Antibody Fv design against the molybdopterin synthase sulfur carrier subunit

A loop glutamate, met by a tyrosine, an arginine and the backbone of the starting antibody, marks this site on the molybdopterin synthase sulfur carrier subunit from a Saprospirales bacterium. Nearby lie a loop glutamine and a hydrophobic patch on the strands. All structures and outcomes here are model predictions, and experiments might show otherwise.

Target: MINIKYFGIAKEIVGNDVAFIESSTISVADLRQRMNEQYKAFKQIKGYMVAVNQEYAIDSQIINADDEVAIIPPVSGG

Starting design: VH: QVQLVQSGAEVKKPGASVKVSCKASGYTFTSTYIHWVRQAPGQGLEWMGYIRPSKGKTKYNEKFRGKATMTSDTSASTAYMELSSLRSDDTAVYYCARRRFFEFELDYWGQGTTVTVSS VL: DIVMTQSPSTLSASVGDRVTITCKASQDVYVLFAWYQQKPGKAPKLLISDDNTLHSGVPSRFSGSGSGTEFTLTISSLQPDDFATYFCQQLFSHPWTFGQGTKLEIK

Computed backbone of the complex, before any changes:
Amino acid sequence: MINIKYFGIAKEIVGNDVAFIESSTISVADLRQRMNEQYKAFKQIKGYMVAVNQEYAIDSQIINADDEVAIIPPVSGG
Amino acid sequence: QVQLVQSGAEVKKPGASVKVSCKASGYTFTSTYIHWVRQAPGQGLEWMGYIRPSKGKTKYNEKFRGKATMTSDTSASTAYMELSSLRSDDTAVYYCARRRFFEFELDYWGQGTTVTVSS
Amino acid sequence: DIVMTQSPSTLSASVGDRVTITCKASQDVYVLFAWYQQKPGKAPKLLISDDNTLHSGVPSRFSGSGSGTEFTLTISSLQPDDFATYFCQQLFSHPWTFGQGTKLEIK
Repeated sequence: MINIKYFGIAKEIVGNDVAFIESSTISVADLRQRMNEQYKAFKQIKGYMVAVNQEYAIDSQIINADDEVAIIPPVSGG
Repeated sequence: QVQLVQSGAEVKKPGASVKVSCKASGYTFTSTYIHWVRQAPGQGLEWMGYIRPSKGKTKYNEKFRGKATMTSDTSASTAYMELSSLRSDDTAVYYCARRRFFEFELDYWGQGTTVTVSS
Repeated sequence: DIVMTQSPSTLSASVGDRVTITCKASQDVYVLFAWYQQKPGKAPKLLISDDNTLHSGVPSRFSGSGSGTEFTLTISSLQPDDFATYFCQQLFSHPWTFGQGTKLEIK
């Protein structure tokens, strides 16, 4: 399972600060598509970042079960 | 209580090595990362890298690649950083600091280890 | 590397003053930044991280604002315990980098 931490508005849309994907691997691009399909409001977050192991990840990057994934929307401090 | 206790101050000559220890207590050592940060006299802070003790995985700031080697002993709840081929500009205080899984911040720091390299 | 630039480098103030320290990042770091306090001979202490969240046990007179490329640490009513050096840090991209520090001195 792949664990994902959500920040800001992304956390509010998902309803938790952590969620799981039942997959051993997934690309960043496929993760974006899956989130956008599962949560209509996700498409409205312009320019959210996917971080893998505390580093910006490009869409072609493969995420493994050991990886720490974070979804960070472009928001002002709270 | 979360605590990181570092080894004592070291005085070394150029060309020598030093190994600094960082013993963790009050939490599950293998559930976090240990980062290393240095501070030269009168200077700011420089991030050196980290180790993930549960996997032995490391990430180095490129500036310190080949200078620093980060290791850990999970049975002793201790992280280590070895500095090789010491030079006078390696004189600094070296800190270890904890980062929890899925967090970004360094929430607890060791007291620092002063390494003095004098010719 | 992302450059974090603090201003001012030194700030003189009196007990009771409101003080503000600014940190500018050379590129967008989203909400991934932190503020630390460091007293002479001591390790840094985390004050604020991730989306301006106050760390547990930090007095409420400390607050942060900003995101992206400009961040501000404010102390609303300066206390004697607050005279220290303050560092910002970006947490967006490796290598993680710190600002050069702001020394807050008693006037």

Binder residues are marked HC (heavy chain) or LC (light chain), and unmarked residues belong to the target. Numbering runs sequentially along each chain and follows no antibody scheme. The starting design is the first lead.

Mutant 1. Swapped into the current lead, LC p.Asn52His does not appreciably alter predicted binding. Neither asparagine nor histidine at this CDR-L2 position keeps a contact with the target, which probably explains the indifference. The change is not kept.

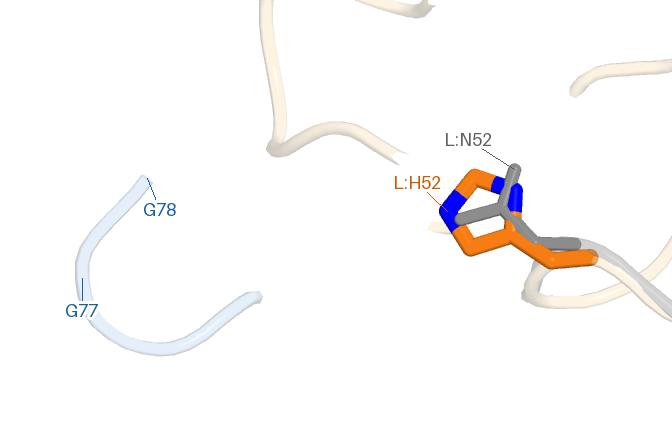
LC p.Asn52His near target Gly77 and Gly78, with the old side chain gray, the new one orange and target residues blue. Here and below, any dashes link polar atoms that lie close in one sampled model; some don't hold up in repeat predictions, and the text doesn't count them.

Mutant 2. According to the structural model, HC p.Arg99Ser with LC p.Tyr30Ile greatly decreases binding. In the current lead, HC Arg99 of CDR-H3 forms a salt bridge with Glu68 and hydrogen-bonds to Gln54, while LC Tyr30 of CDR-L1 lies against Met49, Ile72, Pro73 and Pro74. The mutant cannot be placed reliably on the target. Serine lacks arginine's reach and charge, but either change could be responsible.

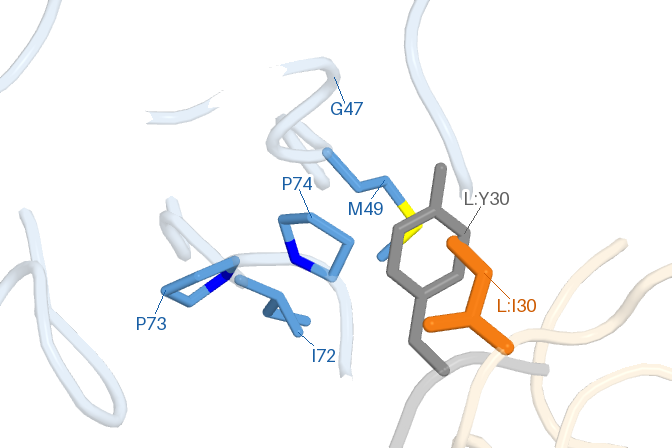
LC p.Tyr30Ile with target Met49, Ile72, Pro73 and Pro74.

Mutant 3. For LC p.Asn52Asp, predicted affinity stays about level with the current lead. Aspartate also finds no lasting partner here. Elsewhere, LC His94 trades packing against Gln54 for a hydrogen bond to its backbone and contact with Glu55, while HC Lys55 loses its salt bridge to Asp66. The starting design stays.

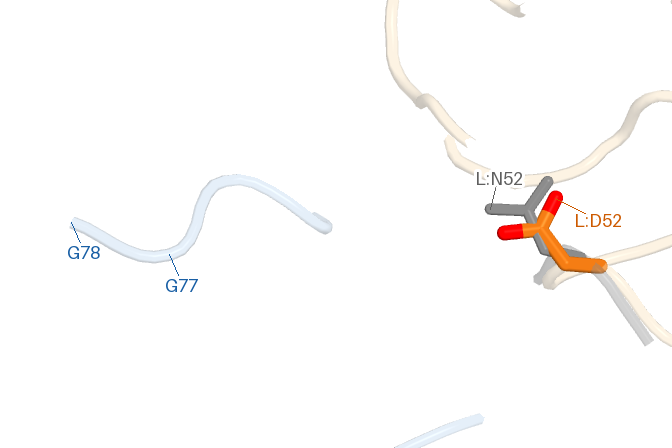
LC p.Asn52Asp near target Gly77 and Gly78.

Mutant 4. Introduced into the current lead, LC p.Tyr30Ser boosts predicted binding. The ring's broad packing gives way to a hydrogen bond from serine to the Pro73 backbone. LC Asp51 gains a hydrogen bond to the Gly8 backbone and a salt bridge with Lys11, and HC Phe101 now meets Glu68. The smaller side chain may let neighbouring loops settle closer. This mutant becomes the current lead.

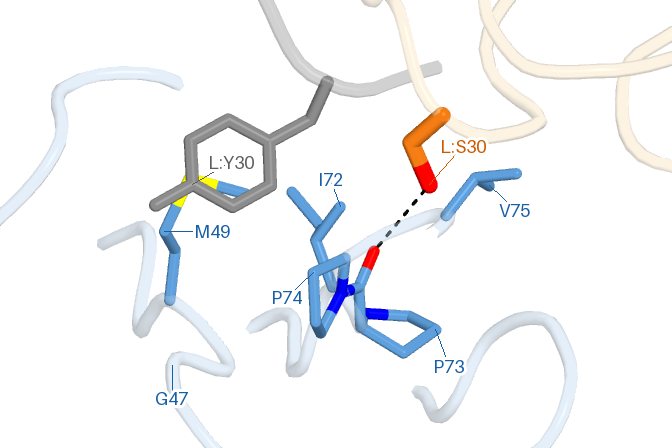
LC p.Tyr30Ser with target Met49, Ile72, Pro73 and Pro74.

Mutant 5. In the model, HC p.Leu106Ile with LC p.Trp96Leu leaves binding essentially unaffected. HC position 106 in CDR-H3 has no stable target contact with either side chain. In CDR-L3, leucine gives up the tryptophan's packing against Gln54, and elsewhere LC Asp51 loses its bond to Gly8. Both contacts appear dispensable here, though neither change is adopted.

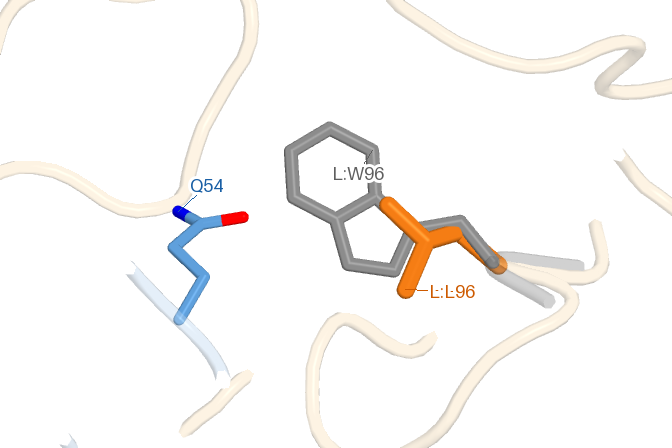
LC p.Trp96Leu beside target Gln54.

Mutant 6. For HC p.Arg99Ser with LC p.Trp96Phe, computed affinity falls far below the current lead's. Both original residues touch Gln54, the arginine also pairs with Glu68, and without them no dependable binding arrangement emerges. Since leucine is tolerated at LC position 96 in mutant 5, losing the arginine is the likelier cause.

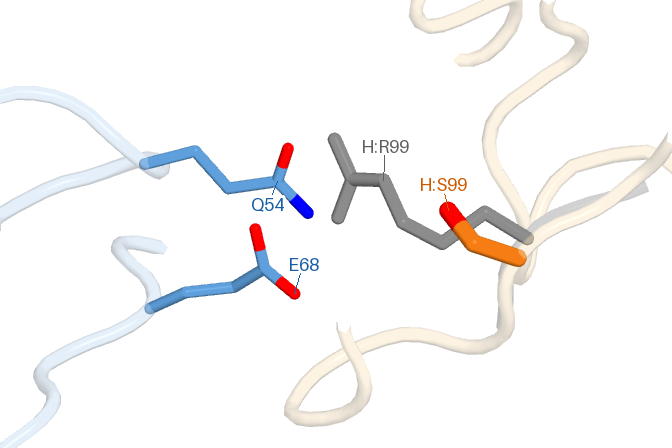
HC p.Arg99Ser with target Gln54 and Glu68.

Mutant 7. Placed in the current lead, LC p.Ser30Val with LC p.Phe92Met severely impairs predicted binding. Before the changes, LC Ser30 bonds to the Pro73 backbone, and LC Phe92 of CDR-L3 rests against Met49 and Tyr56, its backbone hydrogen-bonding to the latter. Afterwards the docking is uncertain. Valine has no hydroxyl and methionine no flat ring, and either loss could matter.

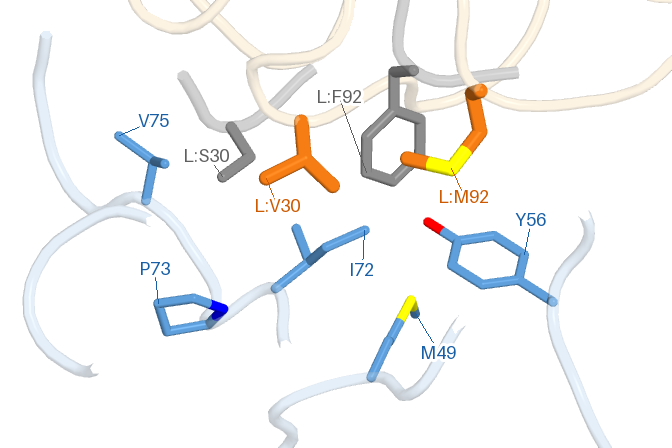
LC p.Phe92Met and LC p.Ser30Val with target Met49, Tyr56, Ile72 and Pro73.

Mutant 8. According to the model, HC p.Arg99Thr with HC p.Phe101Leu sharply decreases binding. Both original CDR-H3 residues contact Glu68, through a salt bridge and packing respectively, and the mutant finds no convincing position on the target. Threonine, like serine, is short and neutral. The repeated pattern implicates HC Arg99, although it is never changed alone.

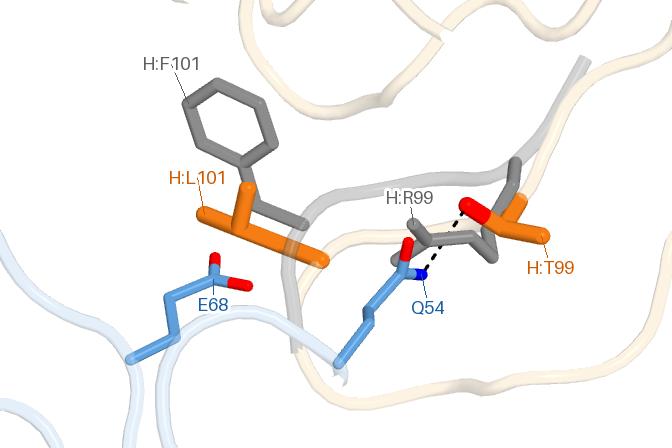
HC p.Arg99Thr and HC p.Phe101Leu with target Gln54 and Glu68.

Mutant 9. For HC p.Tyr50His with HC p.Arg100Asn, expected affinity stays roughly level. HC position 50 in CDR-H2 goes from grazing Asn53 to grazing Gln54, and HC position 100 in CDR-H3 only brushes Glu68 either way. Both seem peripheral. LC His94 gains a hydrogen bond to Glu55, but the current lead stands.

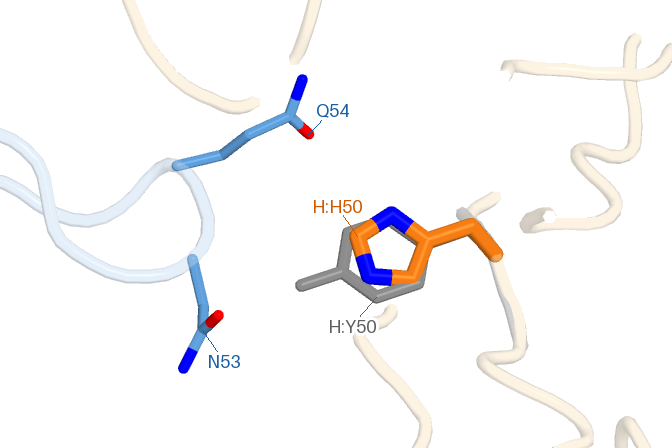
HC p.Tyr50His near target Asn53 and Gln54.

Mutant 10. Swapped into the current lead, HC p.Lys59Ala with LC p.Asp51Asn impairs modelled binding. Alanine removes the CDR-H2 salt bridge to Glu55. In CDR-L2, asparagine preserves the hydrogen bond to the Gly8 backbone but has no charge to pair with Lys11. The lost charge pairing plausibly explains the decline, though each change's share is unknown.

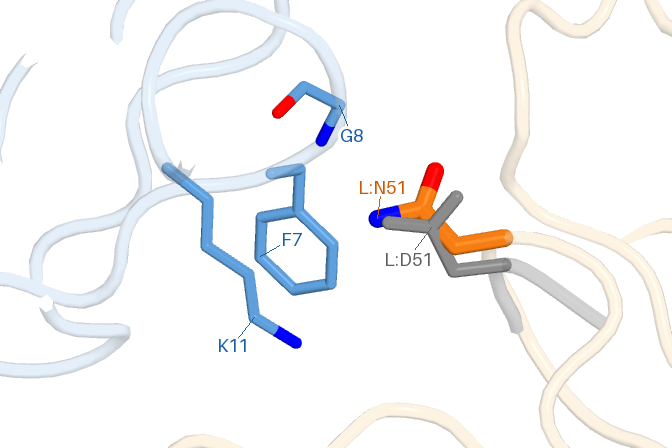
LC p.Asp51Asn with target Phe7, Gly8 and Lys11.

Mutant 11. The model finds that LC p.Ser93Thr leaves binding much as it is. Neither side chain at this CDR-L3 position engages the target consistently. LC Val31 loses its packing against Phe7 at no evident cost, and the serine is retained.

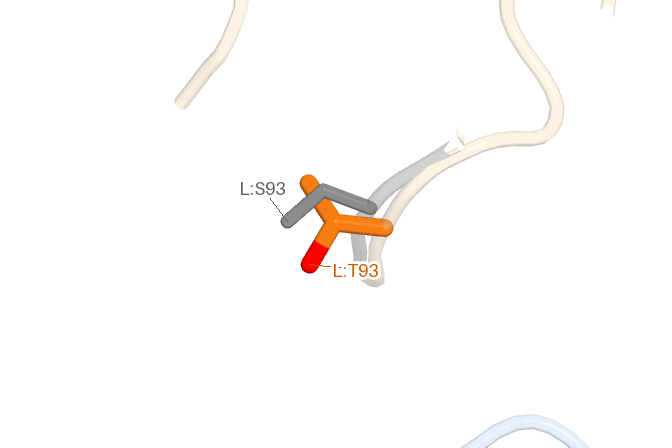
LC p.Ser93Thr, with no target residue close enough to be drawn.

Mutant 12. For LC p.Phe92Tyr with LC p.His94Tyr, predicted affinity falls relative to the current lead. Within CDR-L3, LC Tyr92 keeps the contacts with Met49 and Tyr56, and LC Tyr94 adds a hydrogen bond to the existing packing against Gln54. HC Arg52 gains a bond to Asn53, LC Asp28 replaces LC Ser67 against Val75, and LC Val31 leaves Phe7. These contacts do not explain the decline.

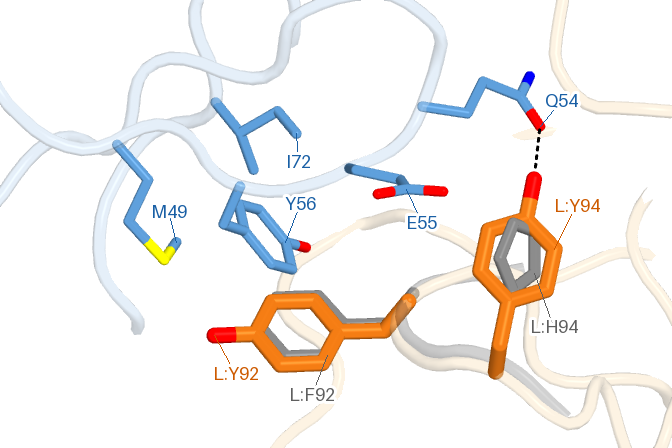
LC p.Phe92Tyr and LC p.His94Tyr with target Met49, Gln54, Glu55 and Tyr56.

Mutant 13. Brought into the current lead, LC p.Ser30Tyr with LC p.Trp96Leu weakens predicted binding. The restored tyrosine resumes its old packing in place of the Pro73 hydrogen bond, and the leucine scarcely reaches Gln54. LC Asp51 loses Gly8 and Lys11, and LC Phe92 its backbone bond to Tyr56, although the HC Phe104 backbone gains one to Gln54. Read alongside mutants 4 and 5, this points to the bulky tyrosine.

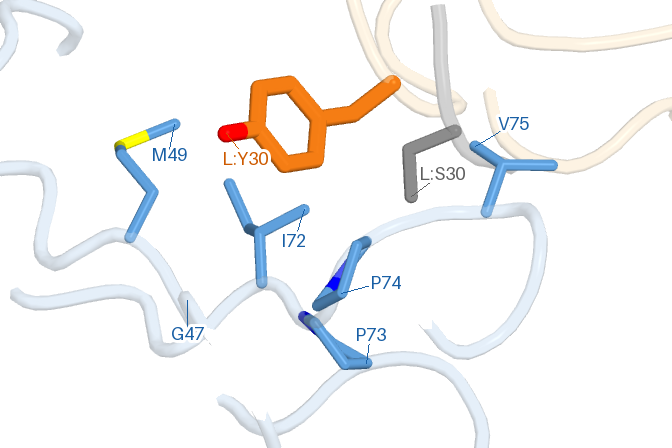
LC p.Ser30Tyr with target Met49, Ile72, Pro73 and Pro74.

Mutant 14. According to the structural model, LC p.Leu32His greatly decreases binding. This CDR-L1 leucine sits against Phe7 and Ile72 on the strands, and with histidine no trustworthy complex is obtained. A polar, rigid ring probably suits this hydrophobic patch poorly. Because the change is made alone, the effect can be assigned to this position.

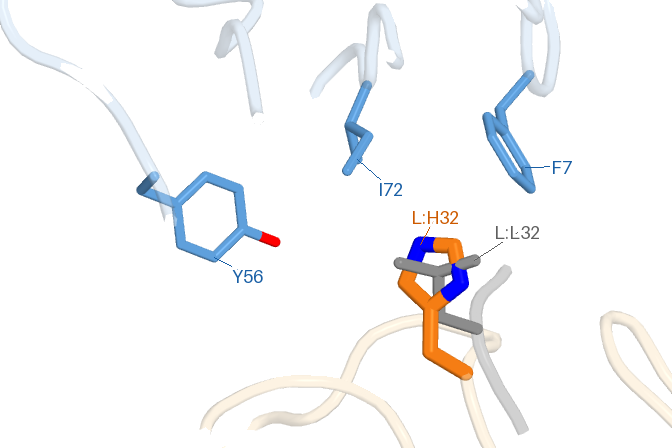
LC p.Leu32His with target Phe7, Tyr56 and Ile72.

Mutant 15. For HC p.Phe101Lys with LC p.Asp28Ser, computed affinity rises. Lysine lies against Glu68 as phenylalanine does, with no salt bridge, and LC position 28 in CDR-L1 still only skims Val75. LC His94 gains a hydrogen bond to Glu55, while HC Arg52 and LC Asp51 lose theirs to the Asp66 and Gly8 backbones. The contacts offer no clear explanation, though a more positive binder might suit the site's acidic loops. Both changes enter the current lead.

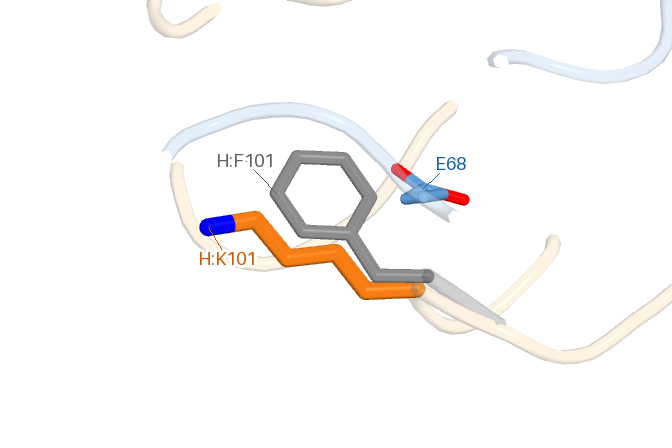
HC p.Phe101Lys beside target Glu68.

Mutant 16. Swapped into the current lead, HC p.Phe104Tyr with LC p.Phe92Glu impairs predicted binding. The CDR-H3 tyrosine keeps Phe7 and Gln54 but loses Ala70. The glutamate still touches and hydrogen-bonds to Tyr56 but gives up Met49, and LC His94 loses its bond to Glu55. Each change adds polarity where nonpolar surfaces meet, so either may contribute.

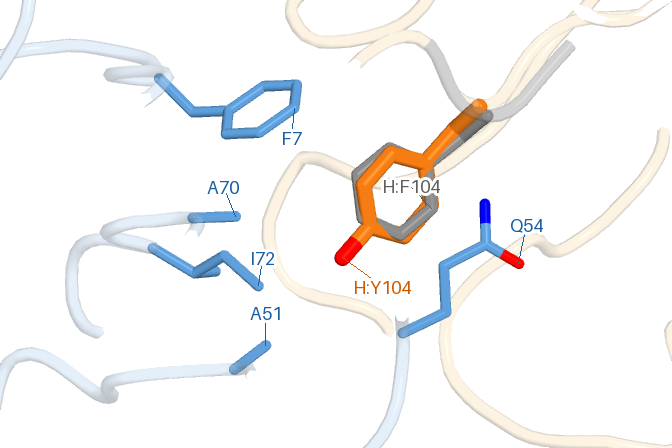
HC p.Phe104Tyr with target Phe7, Gln54, Ala70 and Ile72.

Mutant 17. In the model, HC p.Lys101Phe with HC p.Phe102Leu greatly increases binding. In CDR-H3, HC Leu102 keeps its predecessor's packing against Asn3, Lys5 and Glu68 and the backbone bond to Glu68, and also reaches Val18. The restored HC Phe101 now covers Asn3 and Asp67 as well as Glu68. HC Arg52 regains the Asp66 backbone, HC Lys55 settles against Asp66, and LC His94 against Gln54. Leucine may make room for the neighbouring ring, though its effect is not isolated. Both changes are kept.

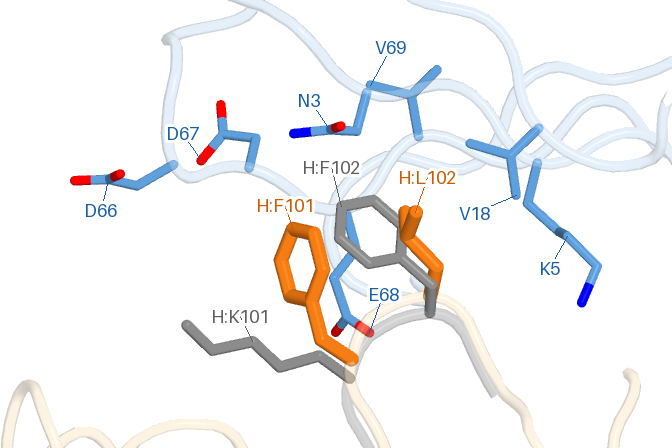
HC p.Phe102Leu and HC p.Lys101Phe with target Asn3, Lys5, Val18, Asp67 and Glu68.

Mutant 17 is the best design overall, with a confidently modelled interface and far better predicted binding than the start. Its net changes are HC p.Phe102Leu, LC p.Asp28Ser and LC p.Tyr30Ser.

Final design: VH: QVQLVQSGAEVKKPGASVKVSCKASGYTFTSTYIHWVRQAPGQGLEWMGYIRPSKGKTKYNEKFRGKATMTSDTSASTAYMELSSLRSDDTAVYYCARRRFLEFELDYWGQGTTVTVSS VL: DIVMTQSPSTLSASVGDRVTITCKASQSVSVLFAWYQQKPGKAPKLLISDDNTLHSGVPSRFSGSGSGTEFTLTISSLQPDDFATYFCQQLFSHPWTFGQGTKLEIK

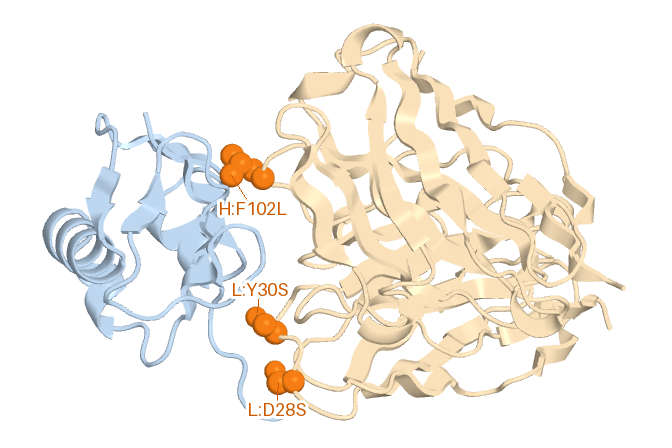
The whole final complex, with the target pale blue, the binder pale orange and side chains that differ from the start as orange spheres.

The predictions favor a binder centred on Glu68 and Gln54, with the long, positive HC Arg99 reaching both, and HC Tyr33 and the backbone of HC position 102 also bonding to Glu68. Around this centre, the best design pairs HC Lys55 with Asp66, HC Lys59 with Glu55 and HC Glu103 with Lys5.

Along the strands, they favor nonpolar side chains: LC Leu32 against Phe7 and Ile72, HC Phe104 against Phe7 and Ala70, LC Phe92 against Met49, and HC Phe101 with HC Leu102 around Asn3. At the edge, a small serine at LC position 30 suits the Pro73 backbone, while LC positions 52 and 93 appear tolerant.

The clearest things to avoid are histidine at LC position 32 and tyrosine at LC position 30. On the less direct evidence of paired changes, the predictions also disfavor short neutral residues at HC position 99, added polarity at HC position 104 or LC position 92, and removing the charges that face Glu55 and Lys11 together.